Interviewer: The target is a DUF4382 domain-containing protein from Chitinophaga: MRQLIALAGILLLISACKHDDNEPIRKFTSFQVDSLIVLAEDPTAVLTPANLTDNDATNDYPVLNILATGNHDETVQFSLISETENIQTGDYSSTIYGNAFQLGFAGLDYNLQANFNYGTLNLHITKVIDTLIEGSFDGELVDTTGTISPKPLVKGFLRVVFKRDTL

The starting design is an 85-residue minibinder: SELEEVDEVIALAEKDPEAFANAALVALYQAFMRGNKDVWNKFIDYFKDNPKFFKLVVEKAIEQIGIGESKEFHKQLIEDYKEAQ

Structure prediction before any mutation:
Amino acid sequence: MRQLIALAGILLLISACKHDDNEPIRKFTSFQVDSLIVLAEDPTAVLTPANLTDNDATNDYPVLNILATGNHDETVQFSLISETENIQTGDYSSTIYGNAFQLGFAGLDYNLQANFNYGTLNLHITKVIDTLIEGSFDGELVDTTGTISPKPLVKGFLRVVFKRDTL
Amino acid sequence: SELEEVDEVIALAEKDPEAFANAALVALYQAFMRGNKDVWNKFIDYFKDNPKFFKLVVEKAIEQIGIGESKEFHKQLIEDYKEAQ
């Protein structure tokens, strides 16, 4: 009798143990450049609104700028052109002028990039929930100085939360 | 699909272990950071029967991330492997 009551008490404690499955949303980007693995946590992301009030057509679209630091102090940058102030799922590839990716290395004079003129960025935003964005990317990065050969960019993923900037 | 991509990574293990270790590390890190338990558990299920490839991925993780960085990733990977044994 007493042992059955104690066992039932233990089972009640186990079943009363509430697990909170709400985990914090991790913000990151990771990718591979040839044999180099880049892991970058907590990127910063800012959506700069379009400026239609000046004579400068280069700022007539909203721009999402993403900056991150890789696990070996790499500098990671995305610049993505949005058609509207409400960034949407879709393609943000370098075939559209203004869509760009850049990878810099601490203490080195060159960087690797993909934009409309050099290399290739294939980027797809797969999820947008308010200011949360997820996307995948790949392509080919180029050093415009010609110091190193083009490098494949593969297995890219990003999850960021952006802030809206003001003009 | 993401699970088919795991099968493609696993297919590298015997023929190109270095490429396997690189691709598996990136996929595991992304699965961990996204909370993708299906991808994560598929790798763990492979590793329980393939301890030499688990060791190779852990060694790659230490080389690329260091023990002091992403400590939760390293801990979770080791714990889930041990539990699967």

How does it sit?

Designer: Its helix 2 lies across target strands bearing Phe28, Ile37, Leu39 and Phe157, supported by helices 4 and 5. Every structure and binding outcome here is computed, not measured.

Interviewer: If we swap in N22E and Y29H, does the binder hold on any differently?

Designer: Yes, its predicted hold weakens. Binder Asn22 originally meets target Ile37, and binder Tyr29 hydrogen-bonds to target Glu41. The variant has no reliable pose to show which mutation hurts.

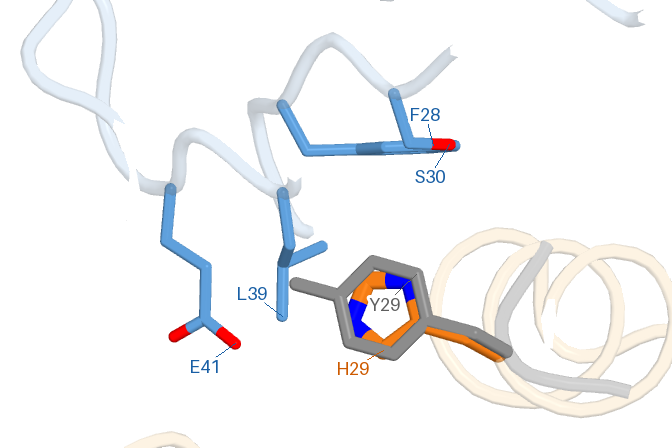
Y29H beside target Phe28, Ser30, Leu39 and Glu41, with the old side chain gray, the new orange and target residues blue. Dashes in these pictures mark polar contacts in a single prediction; the text goes by what most predictions agree on, which may be fewer bonds.

Interviewer: Are Y29H and Q30R likely to reinforce the interaction?

Designer: No, it is predicted to be greatly undermined. Binder Gln30 hydrogen-bonds to the target's Ser30 and Lys155 backbone. Arginine may be too long there, but the variant's placement is uncertain.

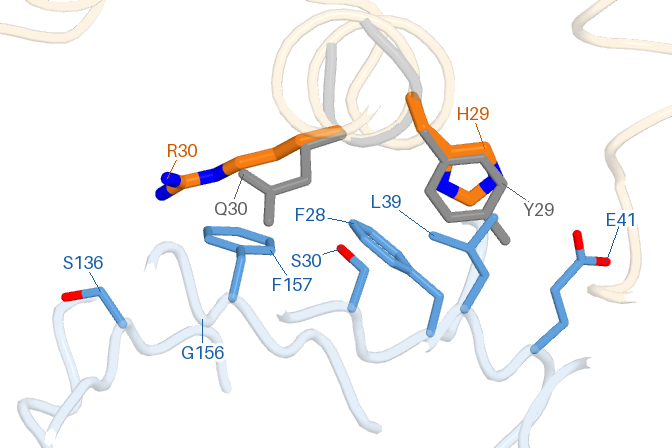
Q30R and Y29H overlaid on the earlier pose, near target Phe28, Ser30 and Phe157.

Interviewer: With M33Y and Q64I, does the binder become less sticky?

Designer: Yes, far less, by prediction. Binder Met33 rests against target Arg26, Phe28 and Glu41, and binder Gln64 against target Ile37. No dependable pose emerges to explain the loss.

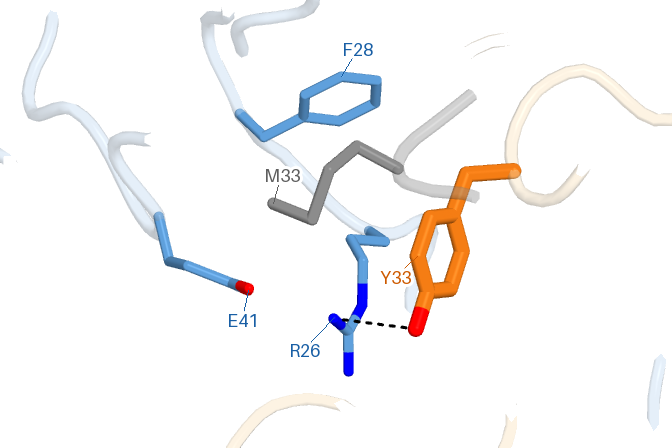
M33Y beside target Arg26, Phe28 and Glu41.

Interviewer: Do Y29I and F32K improve affinity?

Designer: Yes, predicted affinity improves, making this the current lead. The pose shifts: binder Ile29 keeps only target Leu39 among tyrosine's partners, and binder Lys32 loses phenylalanine's contact with target Arg26. These losses don't explain the gain.

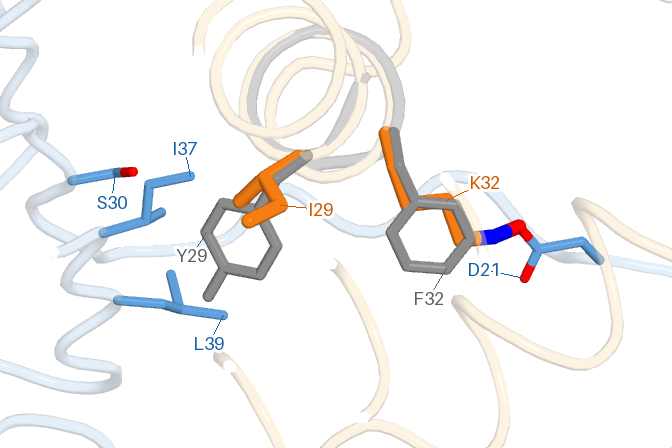
Y29I and F32K near target Ile37 and Leu39, with the old binder overlaid on the new pose.

Interviewer: Assume V26H and I29K are introduced. Is binding predicted to drop?

Designer: Yes, steeply, with no trustworthy pose. Binder Val26 touches target Lys155, and binder Ile29 touches target Leu39. Burying polar replacements there is probably costly.

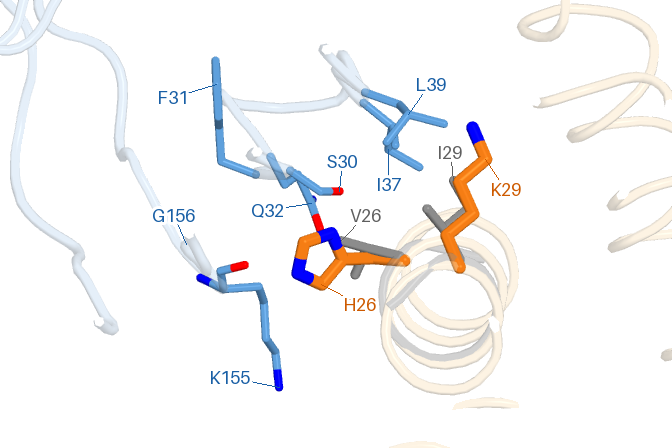
V26H and I29K overlaid on the earlier pose, near target Ile37, Leu39 and Lys155.

Interviewer: Does swapping in I29T and K75L change the hold?

Designer: Yes, the predicted hold is far weaker and the pose unresolved. Threonine offers target Leu39 less hydrophobic surface. Binder Lys75 has no stable target contact to lose, though its mutation could still contribute.

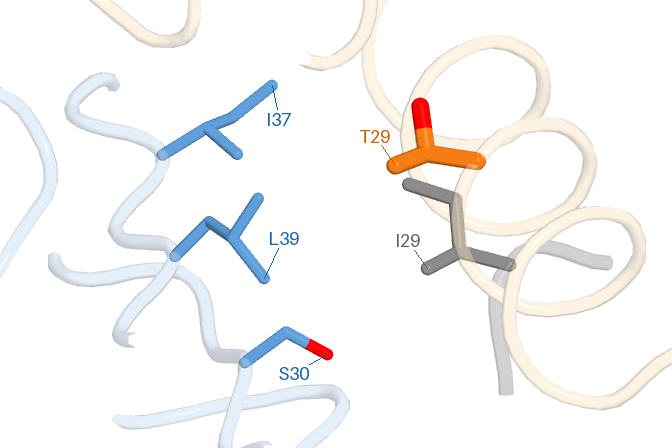
I29T beside target Ser30, Ile37 and Leu39.

Interviewer: Is K32F likely to reinforce the interaction?

Designer: Yes, it is predicted to, and this becomes the current lead. Unlike lysine, binder Phe32 lies against target Arg26, plausibly because aromatic rings pair well with cations. Only Y29I now differs from the start, so that mutation helps by itself.

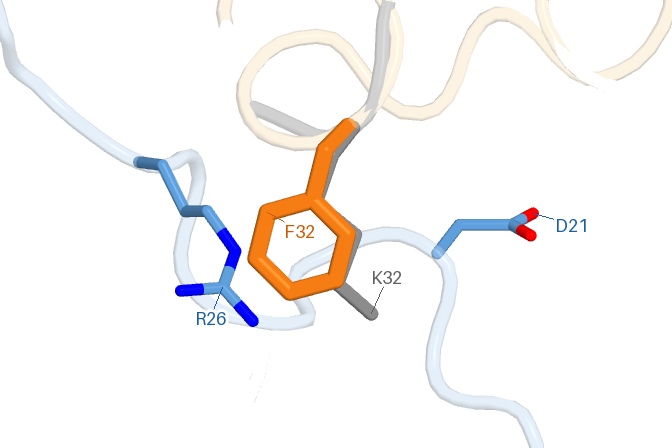
K32F beside target Asp21 and Arg26.

Interviewer: Do N22G and F32R make the binder less sticky?

Designer: Yes, much less in the prediction. Binder Arg32 puts a positive charge beside target Arg26, suggesting repulsion. Binder Gly22, like the asparagine, only grazes the target, but glycine may also loosen the helix.

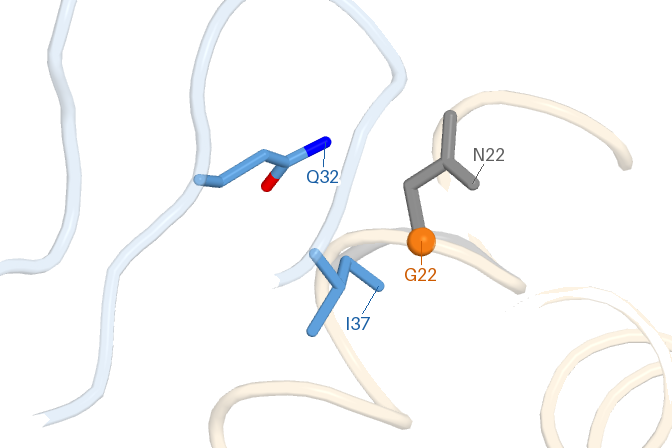
N22G near target Gln32 and Ile37, with the old binder overlaid on the new pose.

Interviewer: Does N22D improve affinity?

Designer: No, predicted affinity is about steady. Binder Asp22 settles against target Ser35, which asparagine merely brushes, to no evident benefit. The current lead keeps Asn22.

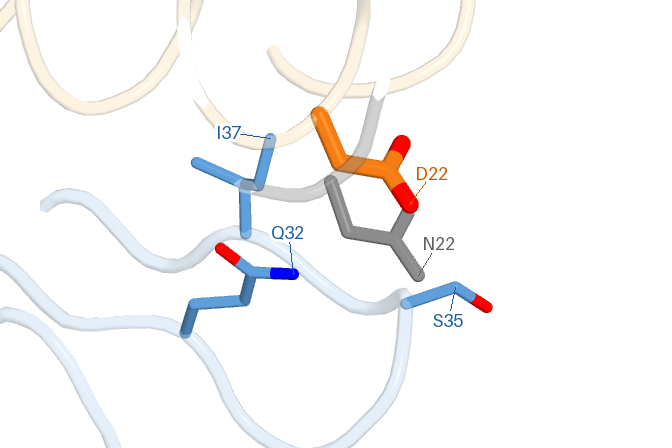
N22D beside target Gln32, Ser35 and Ile37.

Interviewer: Assume Q30N is introduced. Is binding predicted to drop?

Designer: Yes, sharply. In the current lead, Gln30 hydrogen-bonds to the backbone of target Ser30 and Lys155. Asparagine still touches target Phe157 but loses those bonds, presumably because the same amide on a shorter side chain cannot reach.

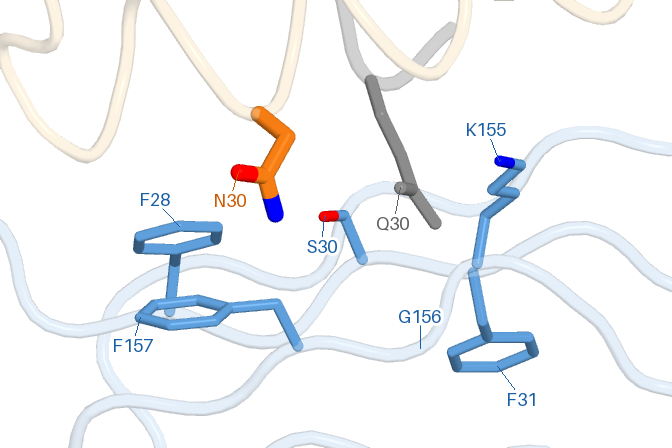
Q30N beside target Ser30, Lys155 and Phe157.

Interviewer: If we swap in Q30I and M33K, does the hold differ?

Designer: Yes, the modelled hold is far weaker, without a credible pose. Isoleucine cannot make glutamine's side-chain hydrogen bonds, and lysine would bring positive charge near target Arg26. Either could be responsible.

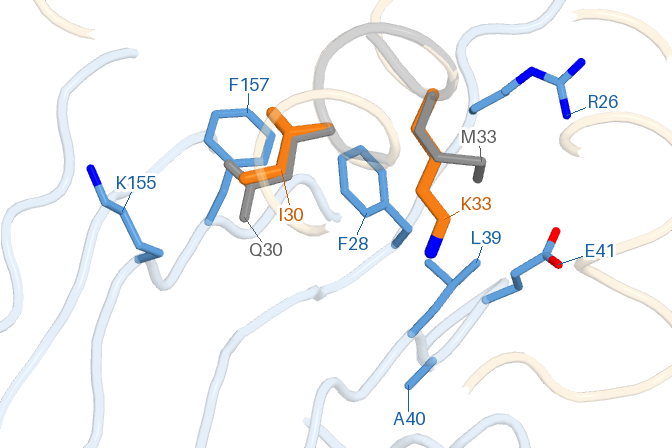
Q30I and M33K overlaid on the earlier pose, near target Arg26, Phe28 and Phe157.

Interviewer: Is the interaction likely to be reinforced by L25P?

Designer: No, it is predicted to suffer badly. Binder Leu25 sits against target Ile37, which proline hardly reaches. Proline also lacks the backbone hydrogen that helical bonding needs, so it may distort helix 2.

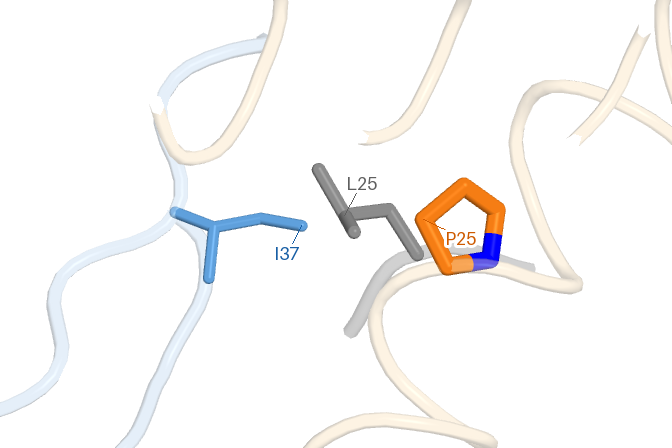
L25P beside target Ile37.

Interviewer: With M33Y and Q64N, does the binder become less sticky?

Designer: No, it is predicted to be stickier, and becomes the current lead. Binder Tyr33 keeps methionine's packing and adds hydrogen bonds to target Glu41 and, through its own backbone, target Arg159. Binder Asn64 retains glutamine's bond to the target backbone at Ile37 but loses the one at Ser35.

Neither mutation earns sole credit. The earlier, unfavorable M33Y trial has Ile64 and Tyr29 in the binder, so context seems to matter.

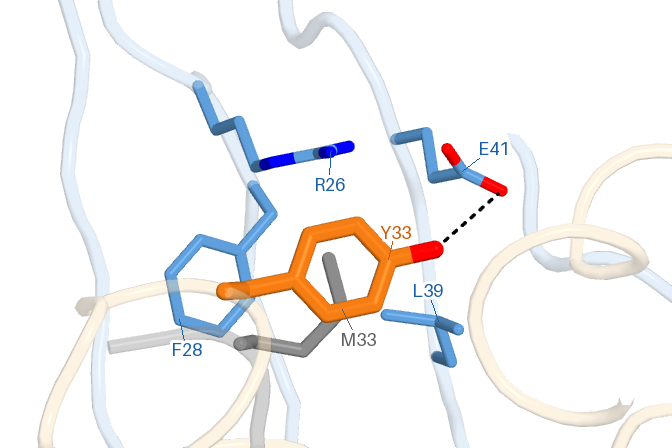
M33Y beside target Arg26, Phe28, Leu39 and Glu41.

Interviewer: Does G68K improve affinity?

Designer: No, computed affinity stays about level, and the current lead stands. Neither glycine nor lysine at this binder loop position makes lasting contact with the target.

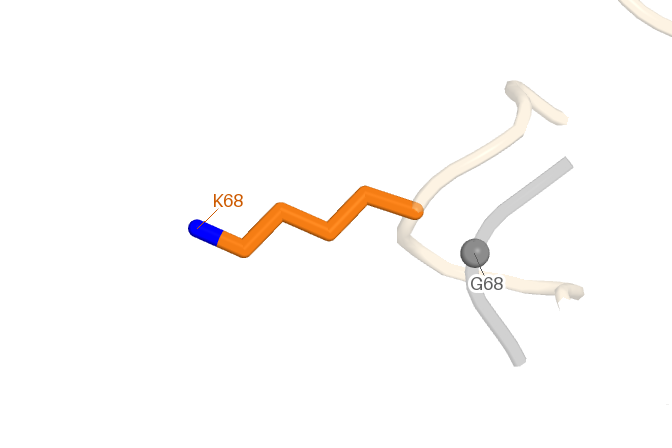
G68K, with no target residue close enough to draw.

Interviewer: Assume I29Y and G68K come together. Is binding predicted to drop?

Designer: Yes, heavily, and the pose becomes uncertain. G68K alone changes little, which implicates I29Y. Tyrosine's bulky ring probably fits beside target Leu39 less well than isoleucine does.

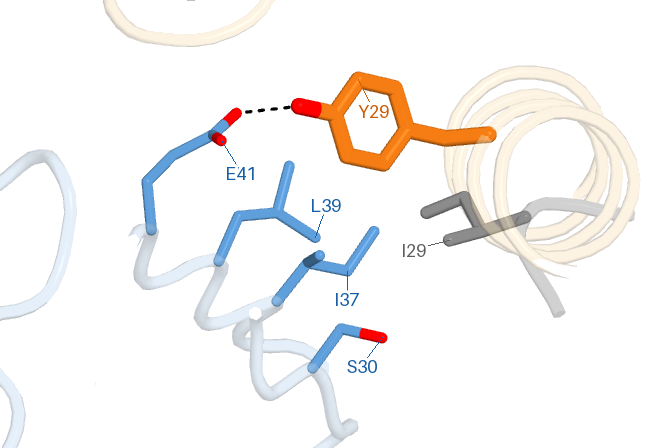
I29Y beside target Ser30, Ile37, Leu39 and Glu41.

Interviewer: Which design is best overall?

Designer: The one carrying Y29I, M33Y and Q64N, with a confident pose and far better predicted binding than the start: SELEEVDEVIALAEKDPEAFANAALVALIQAFYRGNKDVWNKFIDYFKDNPKFFKLVVEKAIENIGIGESKEFHKQLIEDYKEAQ

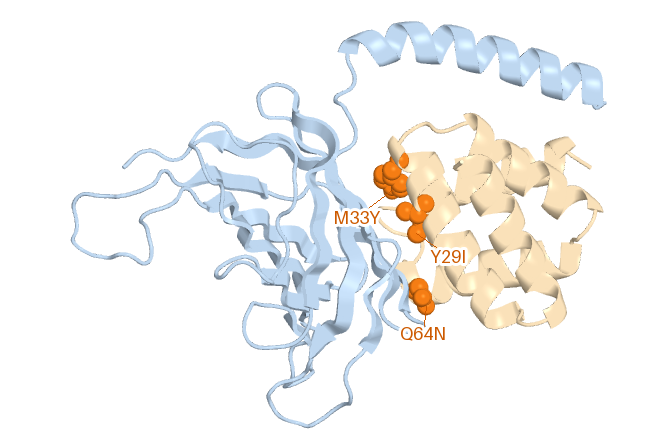
The final complex, with the target pale blue, the binder pale orange and side chains differing from the start as orange spheres.

Interviewer: What does this target want from a binder?

Designer: The predictions favor a helix presenting aliphatic Leu25, Val26 and Ile29 to the target's Ile37 and Leu39 patch. They favor glutamine at binder position 30, long enough to bond to the target backbone, and aromatics at 32 and 33 against target Arg26. Binder Tyr33, bonding to target Glu41, does well together with binder Asn64, whose amide meets the target backbone.

They disfavor proline at binder position 25, bulky or polar residues at 29, a shorter amide at 30, and positive charge facing target Arg26.